# Mutating a minibinder against the beta subunit of HU

The surface considered here lies on the beta subunit of HU, a DNA-binding transcriptional regulator from Pseudomonadota. It runs along a helix and onto the neighbouring strands and loops, with parts of other helices at its edges.

Target sequence: MNKSELINAVADGANMTKADAGNAIDAVFAAITTAMKSGDDVRLVGFGTFSVSARPAREGRNPQTGKTLTIAASKSAKFTAGKSLKDTINGR

The starting design is a helical minibinder of 64 residues with no reliably predicted position on the target.

Starting sequence: MSEEAFKIFGRIFREVLQEYPNASPDEQAAIFRRRLREAMPGLSEEDLKNAAKFHKLVAKELSS

Computed backbone of the complex, before any changes:
């Protein structure tokens, strides 16, 4: 399922125009992105949680020279399925 | 509470947007929280608070 197919499904399921469904979908993803950028989780009851895993900058050593170097901070977006979603996927 | 919980969430989310189009994002979030509590009395206050925050963020995006 791509974005266009999702928009069509939402428009049909919610009885709205494709334009309105597109705007709603964009708003949902923008809200999730905004929350994750500020370090907040997005917990969707009955579905799961969108979150950010952060790894701080840290010191390492160059094995060739022995000199200290900085290993850059990094962030990863992740989704963790809630119990309800996991049960549904498994047919429970 | 599996598939039905998320369907109830989505139904109430849509209903608040449709019934209160002129309410502020904060007002819509408060209405959403109250209706979600009524429909799903087993939700914790933390779950309700998180749901209201999400509704507010979506409402802000739709108004911008």
């Amino acid at each position: 399922m791509n974005k266009s197919e999702l928009i069509n499904a939402v428009a049909d399921g919610a009885n709205m125009t494709k334009a309105d469904a597109g705007n709603a979908i964009d708003a949902v993803f923008a809200a999730i992105t905004t929350a994750m950028k500020s370090g907040d989780d997005v917990r969707l009851v009955g579905f799961g949680t969108f979150s950010v895993s952060a790894r701080p900058a840290r010191e390492g050593r160059n094995p060739q020279t022995g000199k200290t170097l900085t290993i850059a901070a990094s962030k990863s977006a992740k989704f963790t399925a809630g119990k309800s979603l996991k049960d549904t996927i498994n047919g429970r | 509470m599996s598939e039905e919980a998320f369907k109830i969430f989505g139904r109430i989310f849509r209903e608040v947007l449709q019934e209160y189009p002129n309410a502020s994002p904060d007002e819509q979030a408060a209405i959403f929280r109250r209706r979600l509590r009524e429909a799903m009395p087993g939700l914790s206050e933390e779950d309700l608070k998180n749901a209201a925050k999400f509704h507010k963020l979506v409402a802000k995006e739709l108004s911008s």

All structures and effects on binding are computed rather than measured. Each trial mutates the template, meaning the best design so far, and is compared with it.

## Trial 1: N50E/F54I

Predicted affinity for the target after N50E/F54I is reduced. The binder's third helix gains a negative charge and trades an aromatic ring for a smaller, branched side chain. Neither design is placed reliably on the target, so contacts cannot explain the difference.

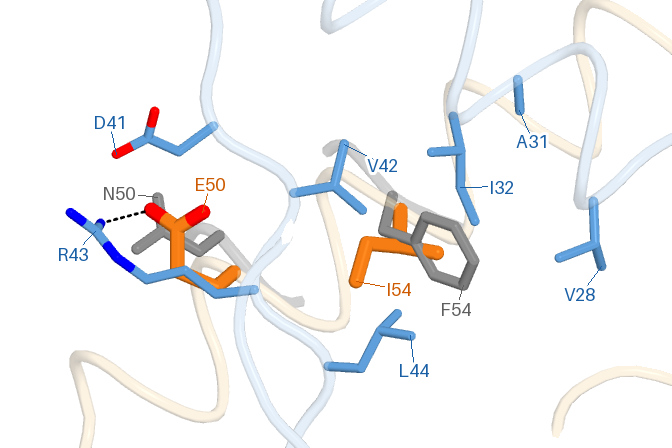
Binder mutations F54I and N50E, with old side chains in gray and new in orange, beside target V28, A31, I32, D41, V42, R43 and L44 in blue. The close-ups each come from a single predicted structure, whose polar contacts are dashed; the text goes by what most predictions agree on, which may be fewer bonds.

## Trial 2: F9K/R14Q

F9K/R14Q is likely to be detrimental to binding relative to the template. In the binder's first helix, a charged lysine replaces an aromatic residue and a neutral glutamine replaces an arginine. The binding mode stays unresolved, and both mutations are dropped.

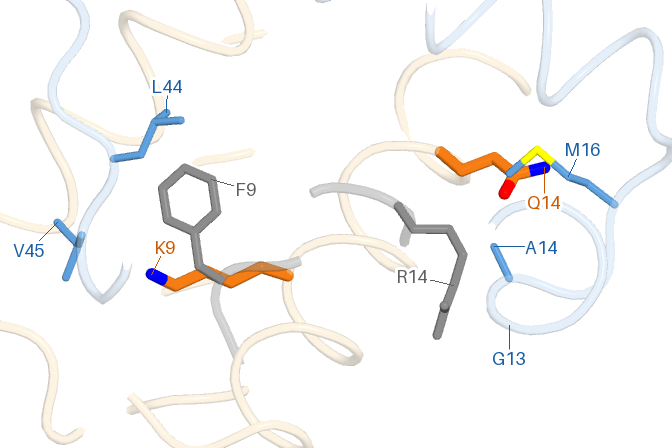
Binder mutations F9K and R14Q with target G13, A14, M16, L44 and V45.

## Trial 3: I12P/L57W

In the I12P/L57W variant, predicted recognition of the target is poorer. Proline may disrupt the binder's first helix, and tryptophan adds bulk to its third, but without a dependable complex neither can be singled out.

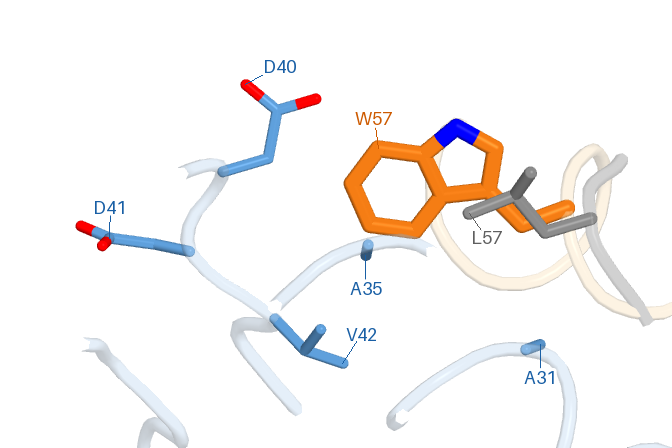
Binder mutation L57W with target A31, A35, D40, D41 and V42.

## Trial 4: E3S/L43F/F54M

The E3S/L43F/F54M variant is predicted to be a weaker binder than the template. Its first helix loses a charge, a loop gains an aromatic ring, and its third helix exchanges a ring for flexible methionine. The interface is too uncertain to suggest a cause.

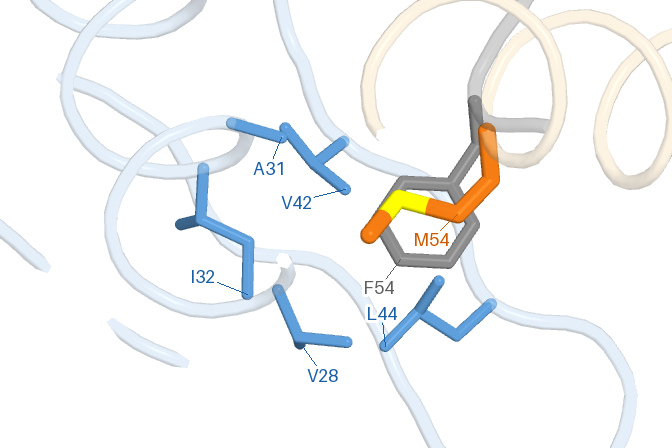
Binder mutation F54M with target V28, A31, I32, V42 and L44.

## Trial 5: M1I/S2N/L43K

For M1I/S2N/L43K, computed binding is weaker than that of the template. The mutations alter the binder's amino terminus and put a charge in place of a loop leucine. Again no reliable contacts emerge, and the starting design remains the template.

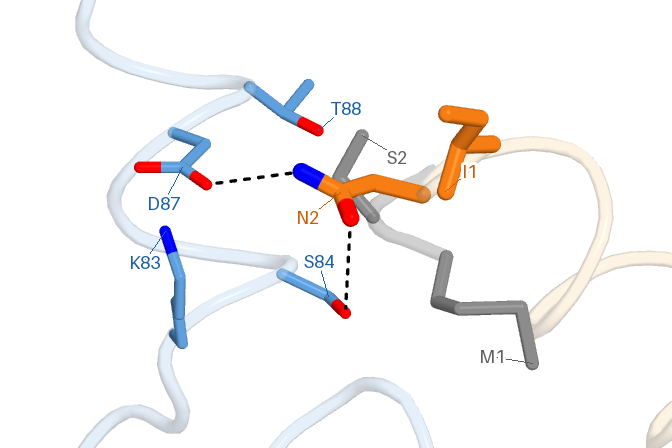
Binder mutations S2N and M1I with target K83, S84, D87 and T88.

## Trial 6: L43I/K53L

After L43I/K53L, predicted affinity is reduced. Isoleucine keeps the binder's loop position hydrophobic, while leucine removes a positive charge from its third helix. The uncertain placement leaves the result unexplained, and neither mutation is kept.

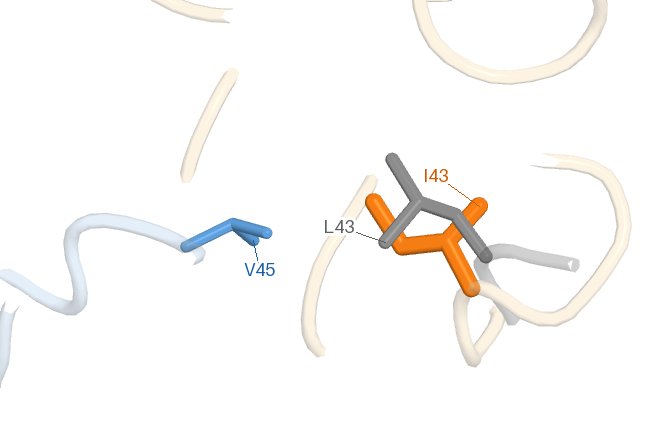
Binder mutation L43I with target V45.

## Trial 7: F9Y

F9Y is expected to be beneficial for binding relative to the template. The binder now takes a well-defined position, with Y9 in its first helix resting against target L44 and V45. An aromatic ring suits these hydrophobic side chains, but phenylalanine has one too, so the contacts do not reveal why the added hydroxyl helps. This variant becomes the template.

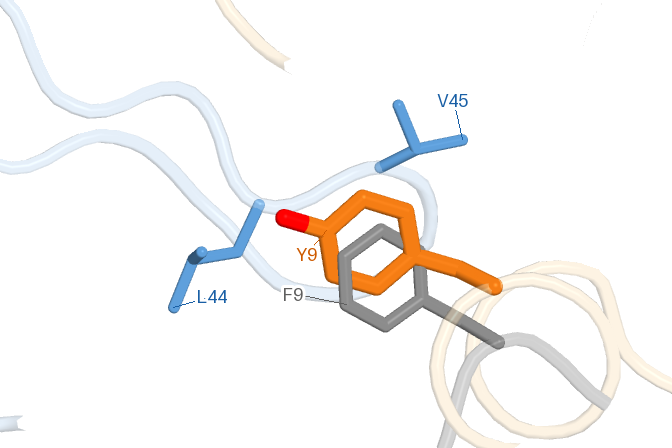
Binder mutation F9Y with target L44 and V45.

## Trial 8: S2G/K60E

In the S2G/K60E variant, modelled recognition of the target is better. At the start of the binder's first helix, S2 has no lasting contact, whereas G2 forms a backbone hydrogen bond to target S84. Such a bond may contribute, although it need not require glycine. Binder position 60, in the third helix, reverses charge without engaging the target in either form. Their effects cannot be separated, and both mutations are carried forward.

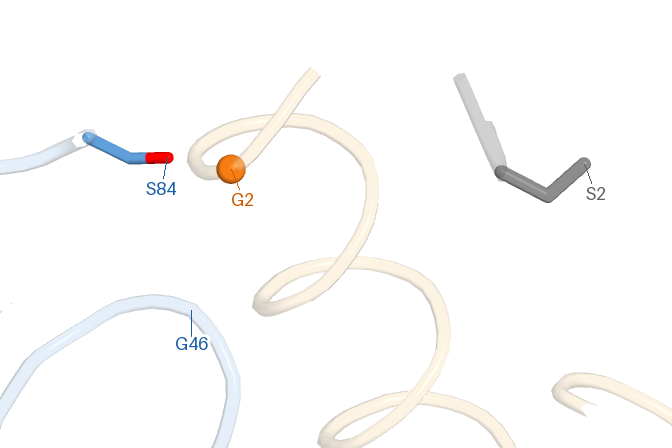
Binder mutation S2G with target G46 and S84, the old binder superimposed on the new pose.

## Trial 9: E3A/R14M/E61H

The E3A/R14M/E61H variant is predicted to be a stronger binder than the template. In the binder's first helix, position 3 only grazes target S84 and T88 before and after, while M14 finds a hydrophobic partner, target M16, that arginine does not engage. In the third helix, H61 keeps the glutamate's contacts with target A27 and A30, reaches A31 and hydrogen-bonds to T34.

Elsewhere, binder F13 meets target V28, and binder Q18 meets target M16. Binder D47 trades its salt bridge with target R43 for contact with target V45, against which binder Y9 and M40 no longer pack. The new interactions plausibly outweigh these losses, and all three mutations enter the template.

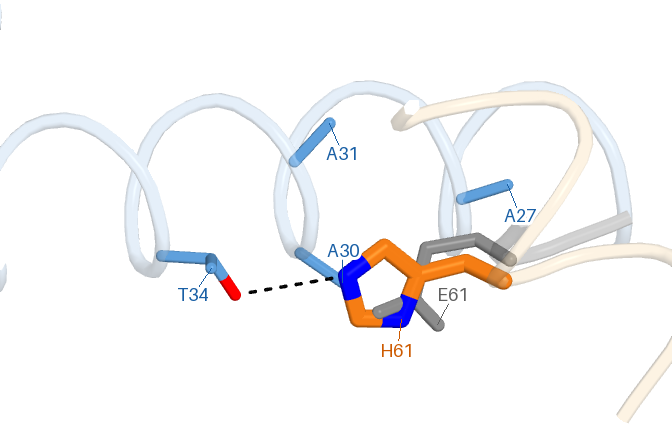
Binder mutation E61H with target A27, A30, A31 and T34.

## Trial 10: A5T/L43G

For A5T/L43G, computed binding is stronger than that of the template. In the binder's first helix, A5 only brushes target V45 and G46, whereas the larger T5 sits against them. The binder's loop gives up its contact with target V45 as L43 becomes glycine. Binder Y9 regains target V45, and binder F6 and N50 reach target L44 and R43, respectively. Together the mutations may let the first helix settle more closely on this target loop, and both are kept.

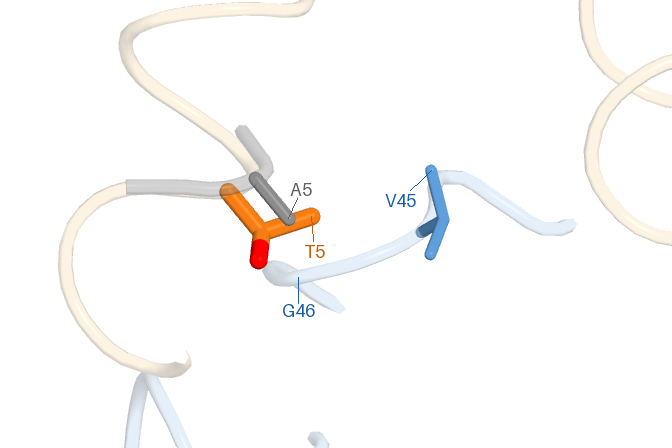
Binder mutation A5T with target V45 and G46.

## Trial 11: T5N/M40I/L57S

Predicted affinity after T5N/M40I/L57S is greatly reduced. Binder N5 loses the threonine's packing against target V45 and G46, and binder loop position 40 loses a marginal contact with V45. In the third helix, L57 lies against target A31 and T34, but the small, polar serine scarcely reaches A31.

The contacts of binder G2, F6 and N50 with target S84, L44 and R43, respectively, also disappear. Lost nonpolar packing on both helices is a plausible cause, and the template is unchanged.

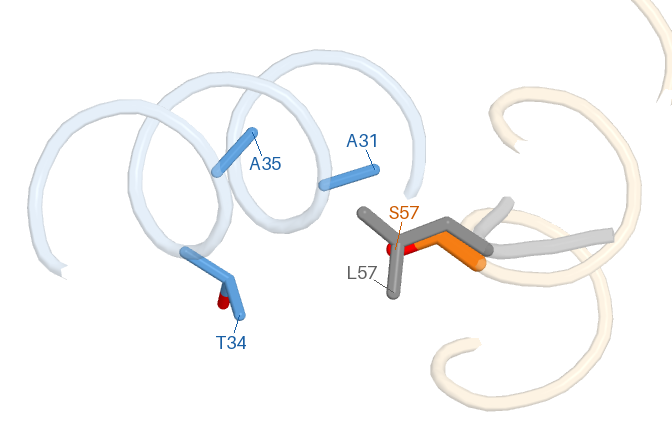
Binder mutation L57S with target A31, T34 and A35.

## Trial 12: M14R/L57F

M14R/L57F is likely to be highly detrimental to binding. In the template, binder M14 contacts target M16, and binder L57 contacts target A31 and T34. The variant has no dependable placement and is discarded. Arginine at position 14 is compatible with a defined complex in earlier templates, which raises the possibility that the rigid ring at 57 fits poorly, but neither mutation is tested alone.

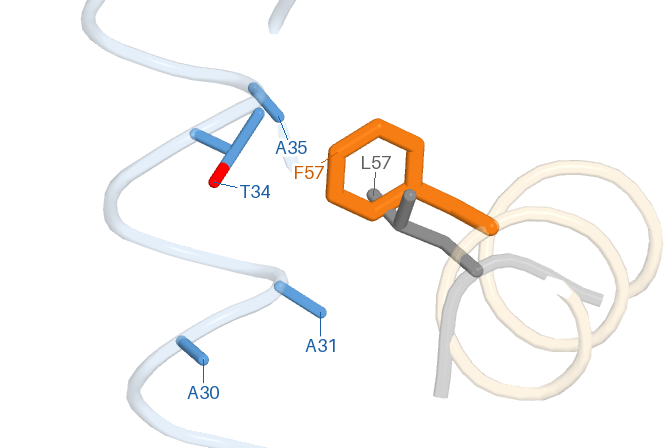
Binder mutation L57F with target A30, A31, T34 and A35.

## Trial 13: F54A/L62K

In the F54A/L62K variant, predicted recognition is far poorer. In the template's third helix, F54 spans target A31, I32, V42 and L44, bridging helix and strand, while L62 rests on target N23 and A27. Removing the ring and replacing leucine with a charged residue probably undermines this packing. The variant can no longer be positioned reliably and is not kept.

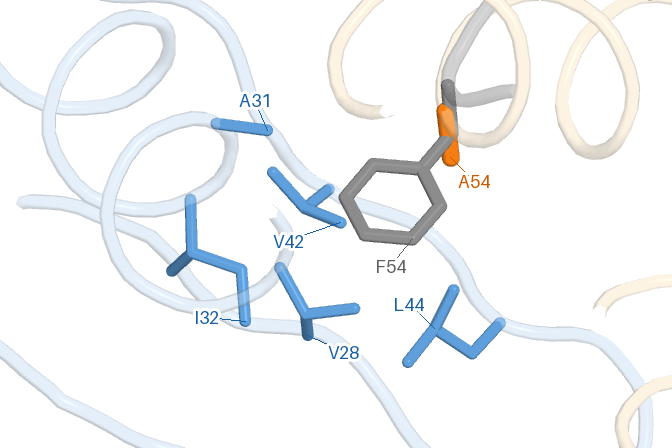
Binder mutation F54A with target V28, A31, I32, V42 and L44, the variant superimposed on the earlier design's pose.

## Trial 14: F6L/Q18M

The F6L/Q18M variant is predicted to be a much weaker binder than the template. In the binder's first helix, F6 covers target L44, G46 and F47, whereas leucine retains only F47. Binder M18 still touches target M16 but lacks the glutamine's hydrogen bond to the backbone of target A14.

Binder G2 also loses its bond to target S84, and contact with target A31 passes from binder F54 to V58. Both the broad ring and the polar amide may matter, and the template retains them.

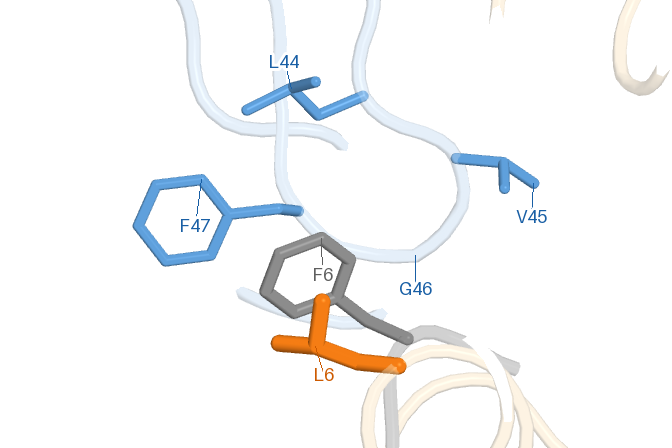
Binder mutation F6L with target L44, V45, G46 and F47.

## Trial 15: G2S/E27T/H61I

For G2S/E27T/H61I, computed binding is far weaker than that of the template. Binder S2 preserves the backbone bond to target S84, and position 27, in the binder's second helix, has no persistent target contact before or after. Binder I61 still lies against target A27, A30 and A31 but cannot hydrogen-bond to T34. That loss is the most visible explanation, although indirect effects of the other mutations remain possible. None is carried forward.

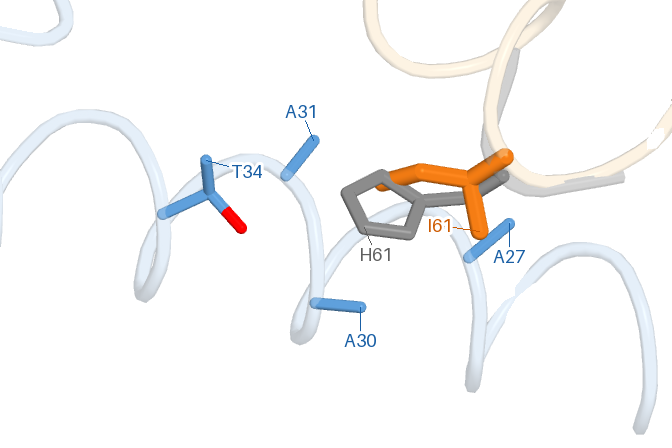
Binder mutation H61I with target A27, A30, A31 and T34.

## Trial 16: V58F

Predicted affinity after V58F is sharply reduced. V58, in the binder's third helix, fits against target A27 and V28, whereas the phenylalanine variant yields no reliable complex. The ring is probably too large for the space between the two helices, and valine stays.

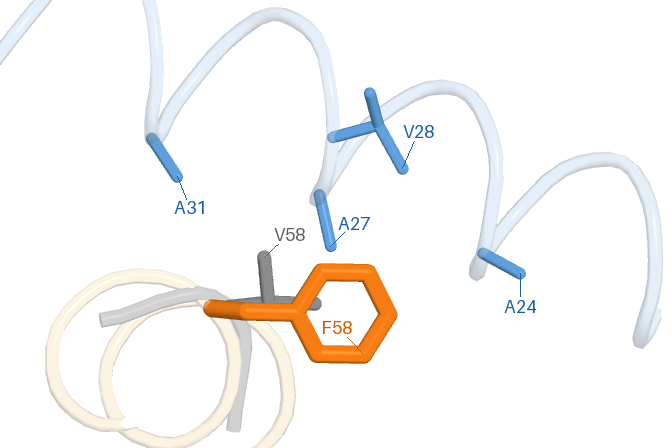
Binder mutation V58F with target A24, A27, V28 and A31.

## The design carrying S2G/E3A/A5T/F9Y/R14M/L43G/K60E/E61H

The best design overall comes from trial 10 and accumulates the mutations of trials 7 to 10. It is predicted to bind far better than the starting design, through a confidently modelled interface.

Final sequence: MGAETFKIYGRIFMEVLQEYPNASPDEQAAIFRRRLREAMPGGSEEDLKNAAKFHKLVAEHLSS

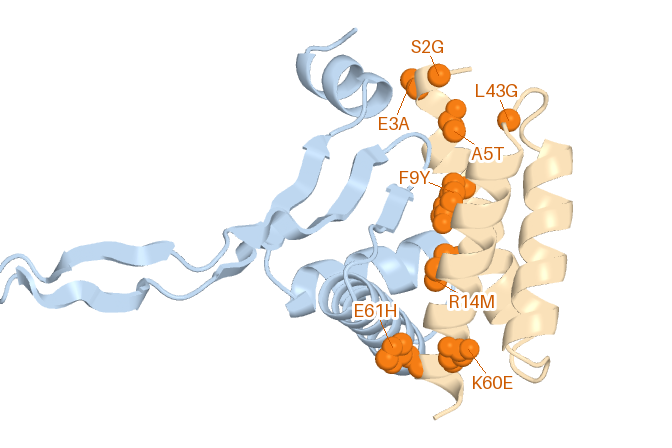
The whole final complex, with the target in pale blue, the binder in pale orange and side chains that differ from the start as orange spheres.

The predictions favor a largely hydrophobic face built from the binder's first and third helices. On the first, threonine at 5 and aromatic rings at 6 and 9 cover target L44 to F47, with tyrosine preferred to phenylalanine at 9. Nonpolar binder F13 and M14 extend this face to target V28 and M16. On the third, an aromatic ring at 54 bridges the target's helix and strand, while aliphatic L57, V58 and L62 follow the target helix.

Polar interactions border this face. The favored design hydrogen-bonds through its backbone at position 2 to target S84, through Q18 to the backbone of target A14, and through H61 to target T34, while binder K53 forms a salt bridge with target D40.

The predictions argue against a bulky ring at binder position 58, a change tested alone. With less certainty, because these mutations come in combinations, they also disfavor removing the rings at 6 and 54, placing asparagine at 5, serine or phenylalanine at 57, or a positive charge at 14 or 62, and giving up the hydrogen-bonding side chains at 18 and 61.